# Mutating a nanobody against a mussel CUB domain

The starting design was a nanobody lying against the β-strands of a CUB domain-containing protein from Mytilus galloprovincialis. Nothing described here was made or assayed: all structures and binding outcomes were computed.

Target sequence: MSPNYPSNYYDNAVISWSHRTDEGRRFVILAIVIDLEETFDWLKVYHRPDKITELASWTGTLYSENVYSRDNYVYIEFTSDGSRTSMGFQIVVFPE

Starting nanobody: EVQLVESGGGLVQAGGSLRLSCVASGITFGDNNVAWYRQPPGNERDWVATILGRYIFYADSVKGRFTVSRDNAKNTLYLQMNSLEPEDTATYYCWDNRYKIWGQGTLVTVSS

Structure prediction before any mutation:
């Protein structure tokens, strides 16, 4: 399962996703576009839901960013602080 | 100096084809994460396609009509655009994520 294009970018949001694939495979996480309020709204990619190992941290305006998961699992979290909203983000999560 | 230069834009009739080029200087594309974006007149910059290593990703609106390729000997990224529609009218930009640079853009106008 891959999150399509997020439909909403609300003030004070916390939204999370997790993805799992077959053992021995990894994910490519491609952020097609990030358009978030810099330093206040974040899209973060973690190894596990405990958020101890951060793989990527994206804010502001970014284009075509990527990160690889460490194994067959990845946890992704979007947070917004409720000040301003922007266009949001589009990501693709692809098992390689 | 690191620079990306797009070319190949122009005026074309709906249903036609164009091939855009993006030539890098001062850097080598290699296996960099590189992409095509487009900005329609009066609108925001939209994603078209990304090449990441051996993987190529396309926006749904261009799948089956556009093809990205890379020629490392010429340090050039290509966008082959077929079956062009008026809504493909935009300034097309290439983006290199390693160096965080845009080209200057090349205008494509598709008339009905």
């Amino acid at each position: 399962m891959s999150p399509n294009y997020p439909s909403n970018y609300y003030d004070n949001a916390v939204i999370s996703w997790s993805h799992r694939t077959d053992e021995g495979r990894r994910f490519v996480i491609l952020a097609i576009v990030i358009d978030l309020e810099e330093t206040f709204d974040w899209l973060k990619v973690y190894h596990r839901p405990d958020k101890i190992t951060e793989l990527a941290s994206w804010t502001g305006t970014l284009y075509s960013e990527n990160v690889y998961s460490r194994d067959n699992y990845v946890y992704i979290e979007f947070t917004s602080d409720g000040s301003r909203t922007s266009m949001g983000f589009q990501i693709v999560v692809f098992p390689e | 100096e690191v620079q990306l230069v797009e070319s190949g834009g122009g005026l074309v009739q709906a249903g036609g084809s164009l091939r855009l080029s993006c030539v890098a200087s001062g850097i080598t594309f290699g296996d960099n994460n590189v992409a095509w974006y487009r900005q329609p007149p009066g609108n925001e910059r939209d994603w078209v396609a990304t090449i990441l290593g051996r993987y190529i990703f396309y926006a749904d609106s261009v799948k089956g009509r556009f093809t990205v390729s890379r020629d490392n000997a010429k340090n050039t990224l290509y966008l082959q655009m077929n079956s062009l529609e008026p809504e493909d009218t935009a300034t097309y930009y290439c983006w290199d994520n390693r160096y965080k640079i845009w080209g200057q853009g090349t205008l494509v106008t598709v008339s009905s």

Numbering runs sequentially along each chain, without an antibody scheme. The binder's CDR2 covered the target's Leu30, Val92 and Phe94 and reached its Asn66 and Glu96. CDR1 and CDR3 met the target stretch from Tyr63 to Asn66. The binder's framework contributed too: Tyr37 hydrogen-bonded to the backbone of target Ile32 and Ser64, Trp47 lay against Ile32, and Trp102 against Tyr63.

Each round mutated the working design, meaning the best so far, and was judged against it.

## Round 1: Asn33Tyr + Asn97Phe

The binder's Asn33, in CDR1, hydrogen-bonded to target Ser64 and Asn66, while Asn97, in CDR3, rested on target Glu65. The Asn33Tyr + Asn97Phe variant was predicted to lose affinity. It had no reliable pose, so its contacts could not be read. Two aromatic rings may have been too much for this polar stretch.

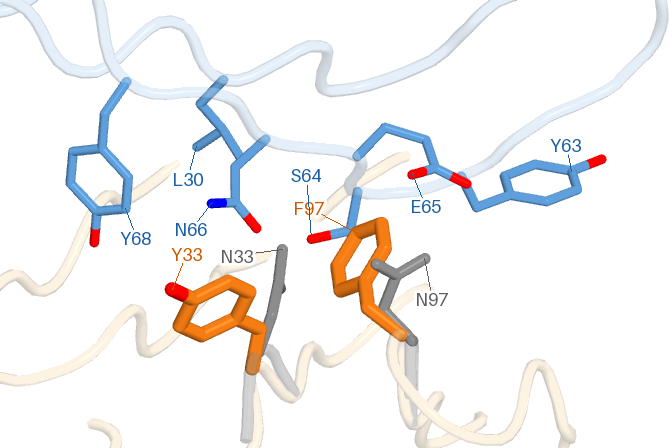
Asn33Tyr + Asn97Phe overlaid on the earlier pose near target Ser64, Glu65 and Asn66, with old side chains gray, new ones orange and target residues blue. Only one of the repeated predictions is pictured each time, with dashes for its possible hydrogen bonds; the discussion ignores those that don't recur across predictions.

## Round 2: Leu52Trp + Phe57Lys

In CDR2, Leu52 touched target Asn66, and Phe57 covered target Leu30, Val92 and Phe94. These mutations yielded a binder modelled to grip just as firmly. Trp52 spread across the target's Val28, Leu30, Asn66 and Phe94, Lys57 kept Leu30 and Phe94, and binder Arg54 formed a salt bridge with target Glu96. Gains and losses may have cancelled.

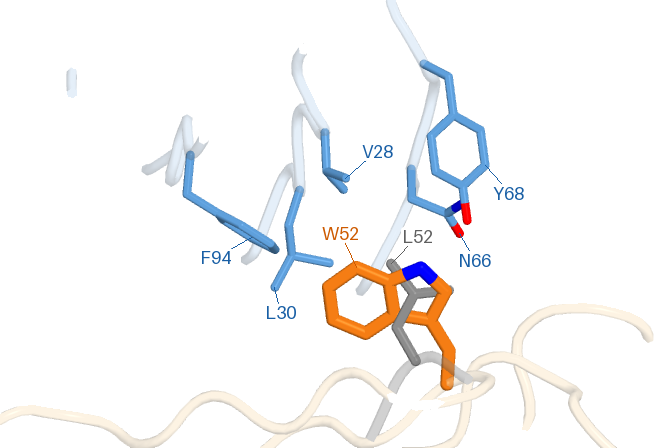
Leu52Trp beside target Val28, Leu30, Asn66 and Phe94.

## Round 3: Asn33Leu + Thr50Asp

Like Asn33, CDR2's Thr50 hydrogen-bonded to target Ser64, and it also touched target Leu30. The pair did essentially nothing to predicted binding. Leu33 lay against the target's Leu30 and Ser64 through Asn66, while Asp50 and binder Tyr37 bonded to Ser64. Packing apparently could stand in for the asparagine's hydrogen bonds.

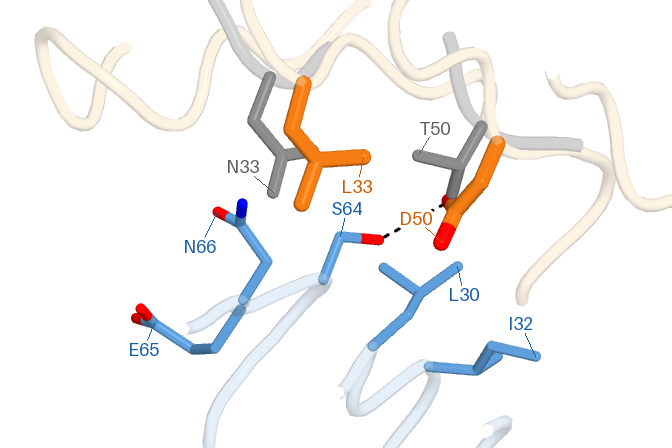
Asn33Leu + Thr50Asp near target Leu30, Ser64 and Asn66.

## Round 4: Asn33Ser + Leu52Ile

Both mutated residues had contacted target Asn66, with Asn33 also holding Ser64. The variant was expected to keep the working design's affinity. Ser33 retained only the bond to the target's Ser64 backbone, and Ile52 still touched Asn66. A bond gained between binder Tyr37 and target Ser64 may have compensated.

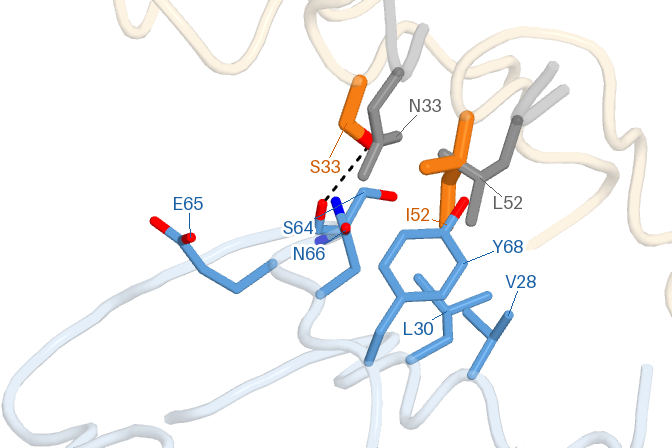
Asn33Ser + Leu52Ile near target Ser64 and Asn66.

## Round 5: Tyr55Phe + Lys100Ser

CDR2's Tyr55 lay on target Phe94 and Glu96, and CDR3's Lys100 formed a salt bridge with target Glu65. The resulting binder had an equally firm predicted grip. Phe55 kept the ring's contacts and added target Val28, whereas Ser100 made no lasting contact. Salt bridges near solvent often contribute little, which may explain the tolerance.

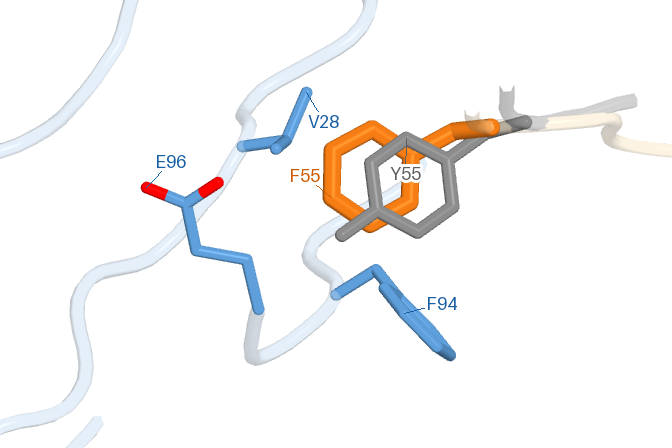
Tyr55Phe beside target Val28, Phe94 and Glu96.

## Round 6: Asn33Arg + Tyr55Phe

These mutations replaced the binder's hydrogen-bonding partner for target Ser64 and Asn66 and removed the hydroxyl from its ring on target Phe94 and Glu96. Their effect on computed binding was negligible. Arg33 bonded to the target's Ser64 backbone and Asn66 and paired with Glu65, while Phe55 packed as before. Again, a salt bridge to Glu65 seemed to matter little, and the starting design remained the working design.

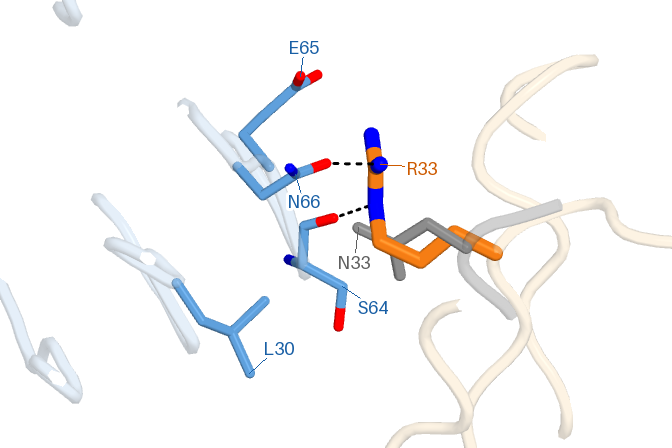
Asn33Arg near target Ser64, Glu65 and Asn66.

## Round 7: Tyr55His + Phe57Tyr

Between them, the binder's Tyr55 and Phe57 covered target Leu30, Val92, Phe94 and Glu96. The variant was predicted to gain affinity and became the working design. His55 only grazed the target's Glu96, and Tyr57 shifted onto Val28 and Phe94. This sparser contact pattern did not explain the gain, and neither mutation could be credited alone.

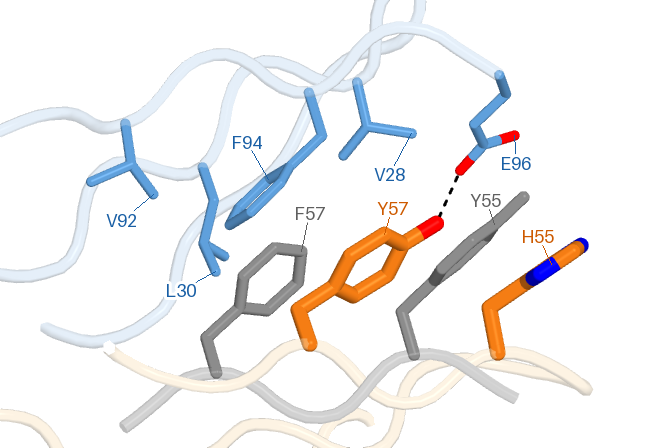
Tyr55His + Phe57Tyr beside target Val28, Phe94 and Glu96.

## Round 8: Leu52Glu + Tyr57Phe

Binder Leu52 touched target Asn66, and the newly installed Tyr57 touched target Val28 and Phe94. Mutating them yielded a binder modelled to grip less firmly. Glu52 hydrogen-bonded to the target's Asn66 and Tyr68, and Phe57 returned to Leu30, Val92 and Phe94. Stripping water from a carboxylate may have cost more than its bonds repaid, although the reversion at 57 could also have been responsible.

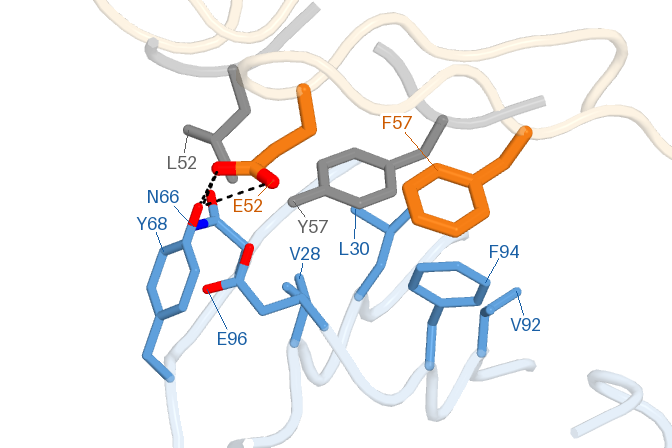
Leu52Glu + Tyr57Phe near target Leu30, Asn66, Tyr68 and Phe94.

## Round 9: Tyr57Lys + Trp95Phe

Tyr57 sat on target Val28 and Phe94, while CDR3's Trp95 lay against target Tyr63 and bonded to its backbone. This pair improved predicted binding, and both mutations were carried forward. Lys57 touched the target's Leu30 and Phe94, and Phe95 gave up the hydrogen bond but contacted both Tyr63 and Ser64. Binder His55 now touched target Phe94 and bonded to Glu96. The smaller ring at 95 may have let the surfaces settle together.

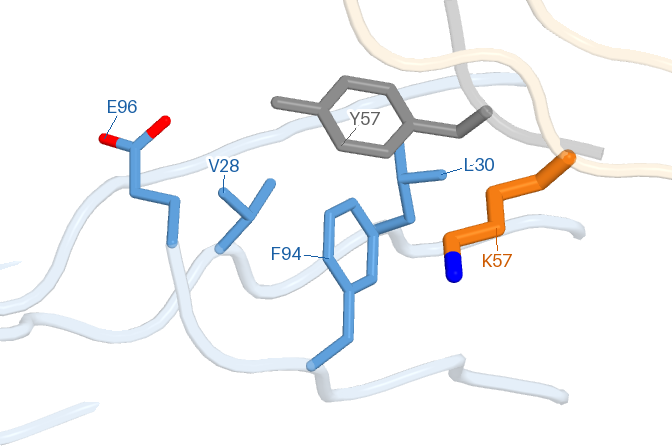
Tyr57Lys beside target Leu30 and Phe94.

## Round 10: Thr50Gly + Leu52Ile

Thr50 now touched only target Leu30, and Leu52 still met target Asn66. The variant was expected to retain its affinity. Gly50 made no stable contact, but Ile52 reached both target residues, perhaps making up for the missing threonine.

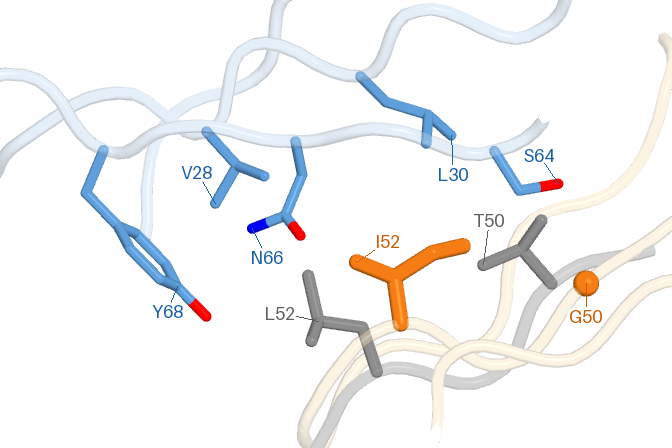
Thr50Gly + Leu52Ile near target Leu30 and Asn66.

## Round 11: Leu52Arg + Asn97Gln

Leu52 rested on target Asn66, and Asn97 had by now acquired hydrogen bonds to the target's Ser64 backbone and Glu65. The mutations produced a far weaker predicted grip. No dependable pose emerged. Charge at 52 may again have been costly, or glutamine's extra methylene may have displaced the amide at 97.

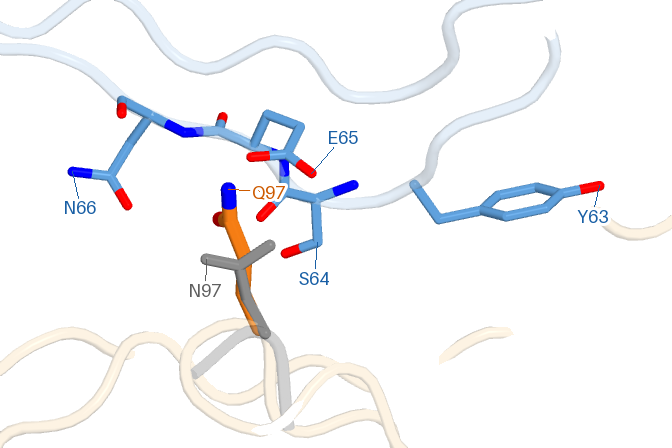
Asn97Gln overlaid on the earlier pose near target Tyr63, Ser64 and Glu65.

## Round 12: His55Asn + Lys57Ile

His55 touched target Phe94 and bonded to Glu96, while Lys57 lay on target Leu30 and Phe94. Modelled binding was essentially unchanged. Asn55 preserved both the Phe94 contact and the Glu96 bond, and Ile57 still touched Phe94. This suggested that neither a ring at 55 nor a charge at 57 was essential.

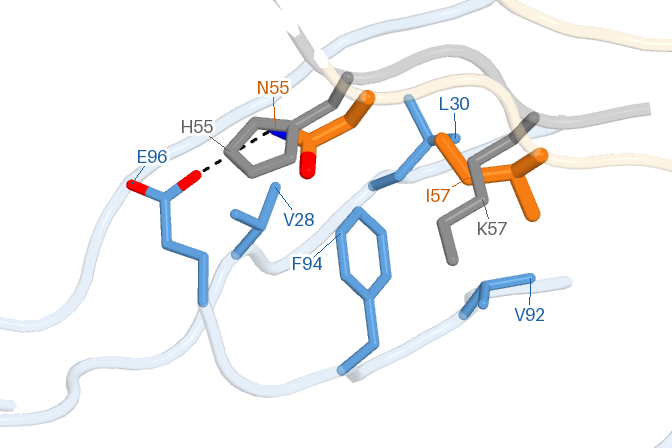
His55Asn + Lys57Ile beside target Leu30, Phe94 and Glu96.

## Round 13: Ala35Asn + Arg54Val

CDR1's Ala35 only brushed target Ser64, and CDR2's Arg54 scarcely reached target Glu96. The variant was predicted to gain affinity and became the working design. Asn35 hydrogen-bonded to Ser64, while binder Asn33, Tyr37 and Asn97 lost their packing against that serine. Val54 had no persistent target contact. The new bond was a plausible cause, though removing the arginine could also have helped.

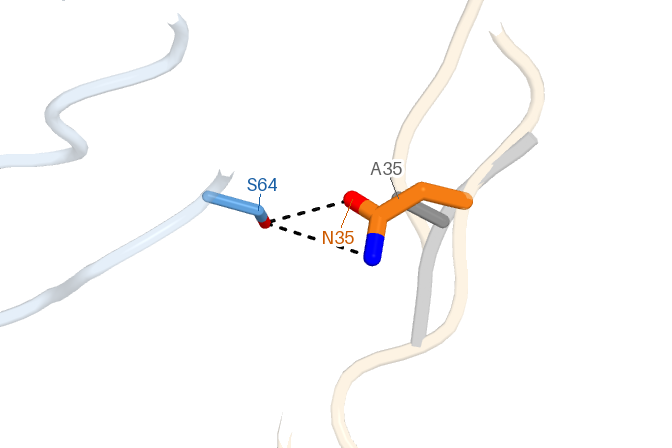
Ala35Asn beside target Ser64.

## Round 14: Asn35His + Phe95Met

Asn35 bonded to target Ser64, and Phe95 lay against that serine and target Tyr63. Replacing them yielded a binder modelled to grip far less firmly. His35 and Met95 kept those contacts, but binder Asn33 lost its hydrogen bonds to target Ser64 and Asn66. The bulkier histidine may have disturbed the polar network, or flexible methionine may have supported it less well than a ring.

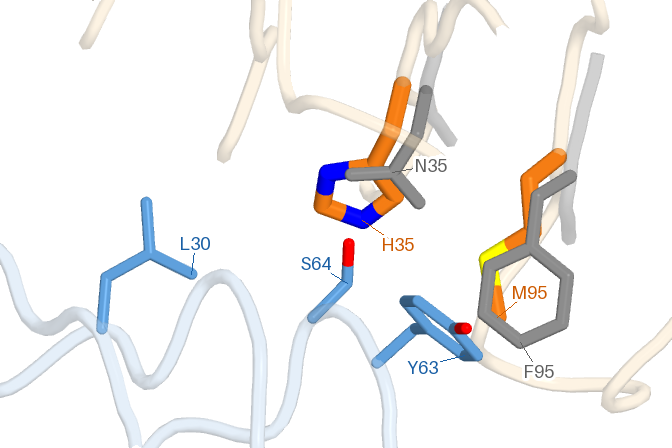
Asn35His + Phe95Met near target Tyr63 and Ser64.

## Round 15: Lys57Phe + Phe95Trp

Lys57 now touched only target Phe94, and Phe95 met target Tyr63 and Ser64. Restoring the starting residues reduced predicted binding. Phe57 regained the target's Leu30 and Val92, and Trp95 its bond to the Tyr63 backbone, but Trp95 missed Ser64 and binder His55 no longer packed against target Glu96. As in round 9, the smaller pair apparently fitted better.

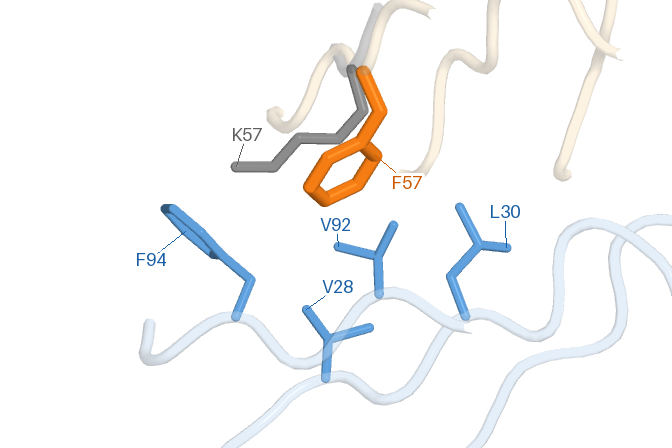
Lys57Phe beside target Leu30, Val92 and Phe94.

## Round 16: His55Phe + Phe95Ala

His55 held target Phe94 and Glu96, while Phe95 covered target Tyr63 and Ser64. The variant was expected to lose much of its affinity. Its pose was too uncertain to interpret. Phenylalanine at 55 had been tolerated earlier in place of tyrosine, so a cavity left by Ala95 was the likelier cause, though the lost bond to Glu96 may have contributed.

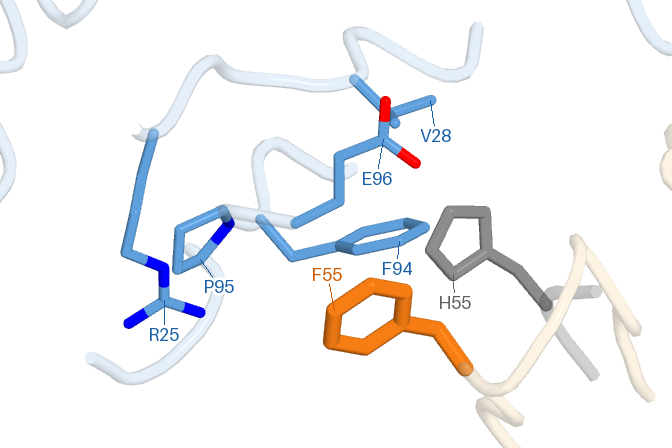
His55Phe near target Val28, Phe94 and Glu96.

## Round 17: Asn33Ser + His55Tyr

Asn33 bonded to target Ser64 and Asn66, and His55 to target Glu96. The resulting binder had a weaker computed grip. Ser33 kept only the bond to the Ser64 backbone, while Tyr55 reproduced the histidine's contacts. Serine had been tolerated in round 4, so either Asn33 mattered more in this background or tyrosine fitted less well in a way the contacts did not reveal.

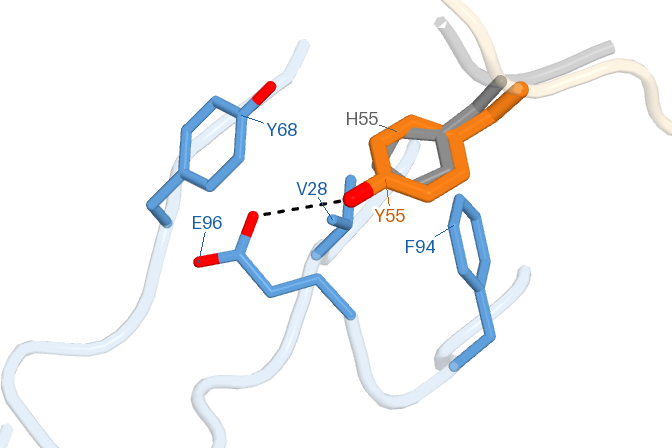
His55Tyr beside target Phe94 and Glu96.

## The final design

The best design came from round 13 and differed from the start by Ala35Asn + Arg54Val + Tyr55His + Phe57Lys + Trp95Phe. It was predicted to bind far better than the starting nanobody, with a confidently modelled interface.

Final sequence: EVQLVESGGGLVQAGGSLRLSCVASGITFGDNNVNWYRQPPGNERDWVATILGVHIKYADSVKGRFTVSRDNAKNTLYLQMNSLEPEDTATYYCFDNRYKIWGQGTLVTVSS

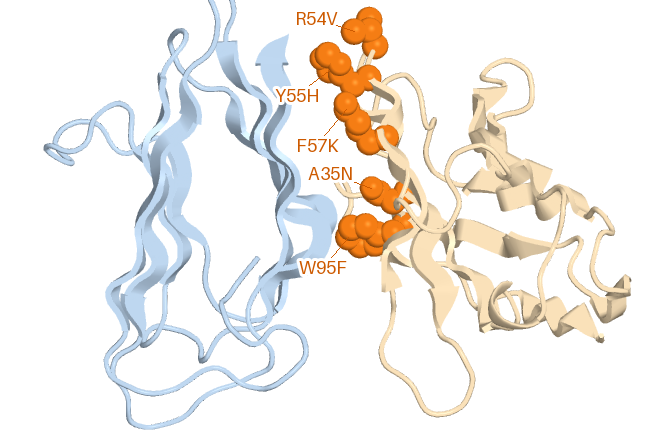
The final complex, with the target pale blue, the binder pale orange and side chains that differ from the start as orange spheres.

## What this target wants from a binder

The predictions favored compact hydrogen-bonding side chains along the target's Tyr63 to Asn66 strand, supplied by binder Asn33, Asn35 and Asn97, with Phe95 against target Tyr63 and Ser64. Binder position 33 accepted several substitutes early on, and Lys100's salt bridge appeared dispensable. Framework Tyr37, Trp47 and Trp102 stayed against target Ile32 or Tyr63, and binder Glu44 touched target Met87 in the final model, but none was mutated.

On the CDR2 side, the models favored a hydrophobic residue at binder position 52 by target Asn66, histidine or asparagine at 55 to bond with target Glu96, and lysine or isoleucine at 57 against target Phe94.

They disfavored variants with charge at binder position 52, larger residues at 97, histidine at 35, or tryptophan, methionine or alanine replacing Phe95. Because mutations always came in pairs, each preference remained an inference, and extra contacts alone did not reliably improve predicted binding.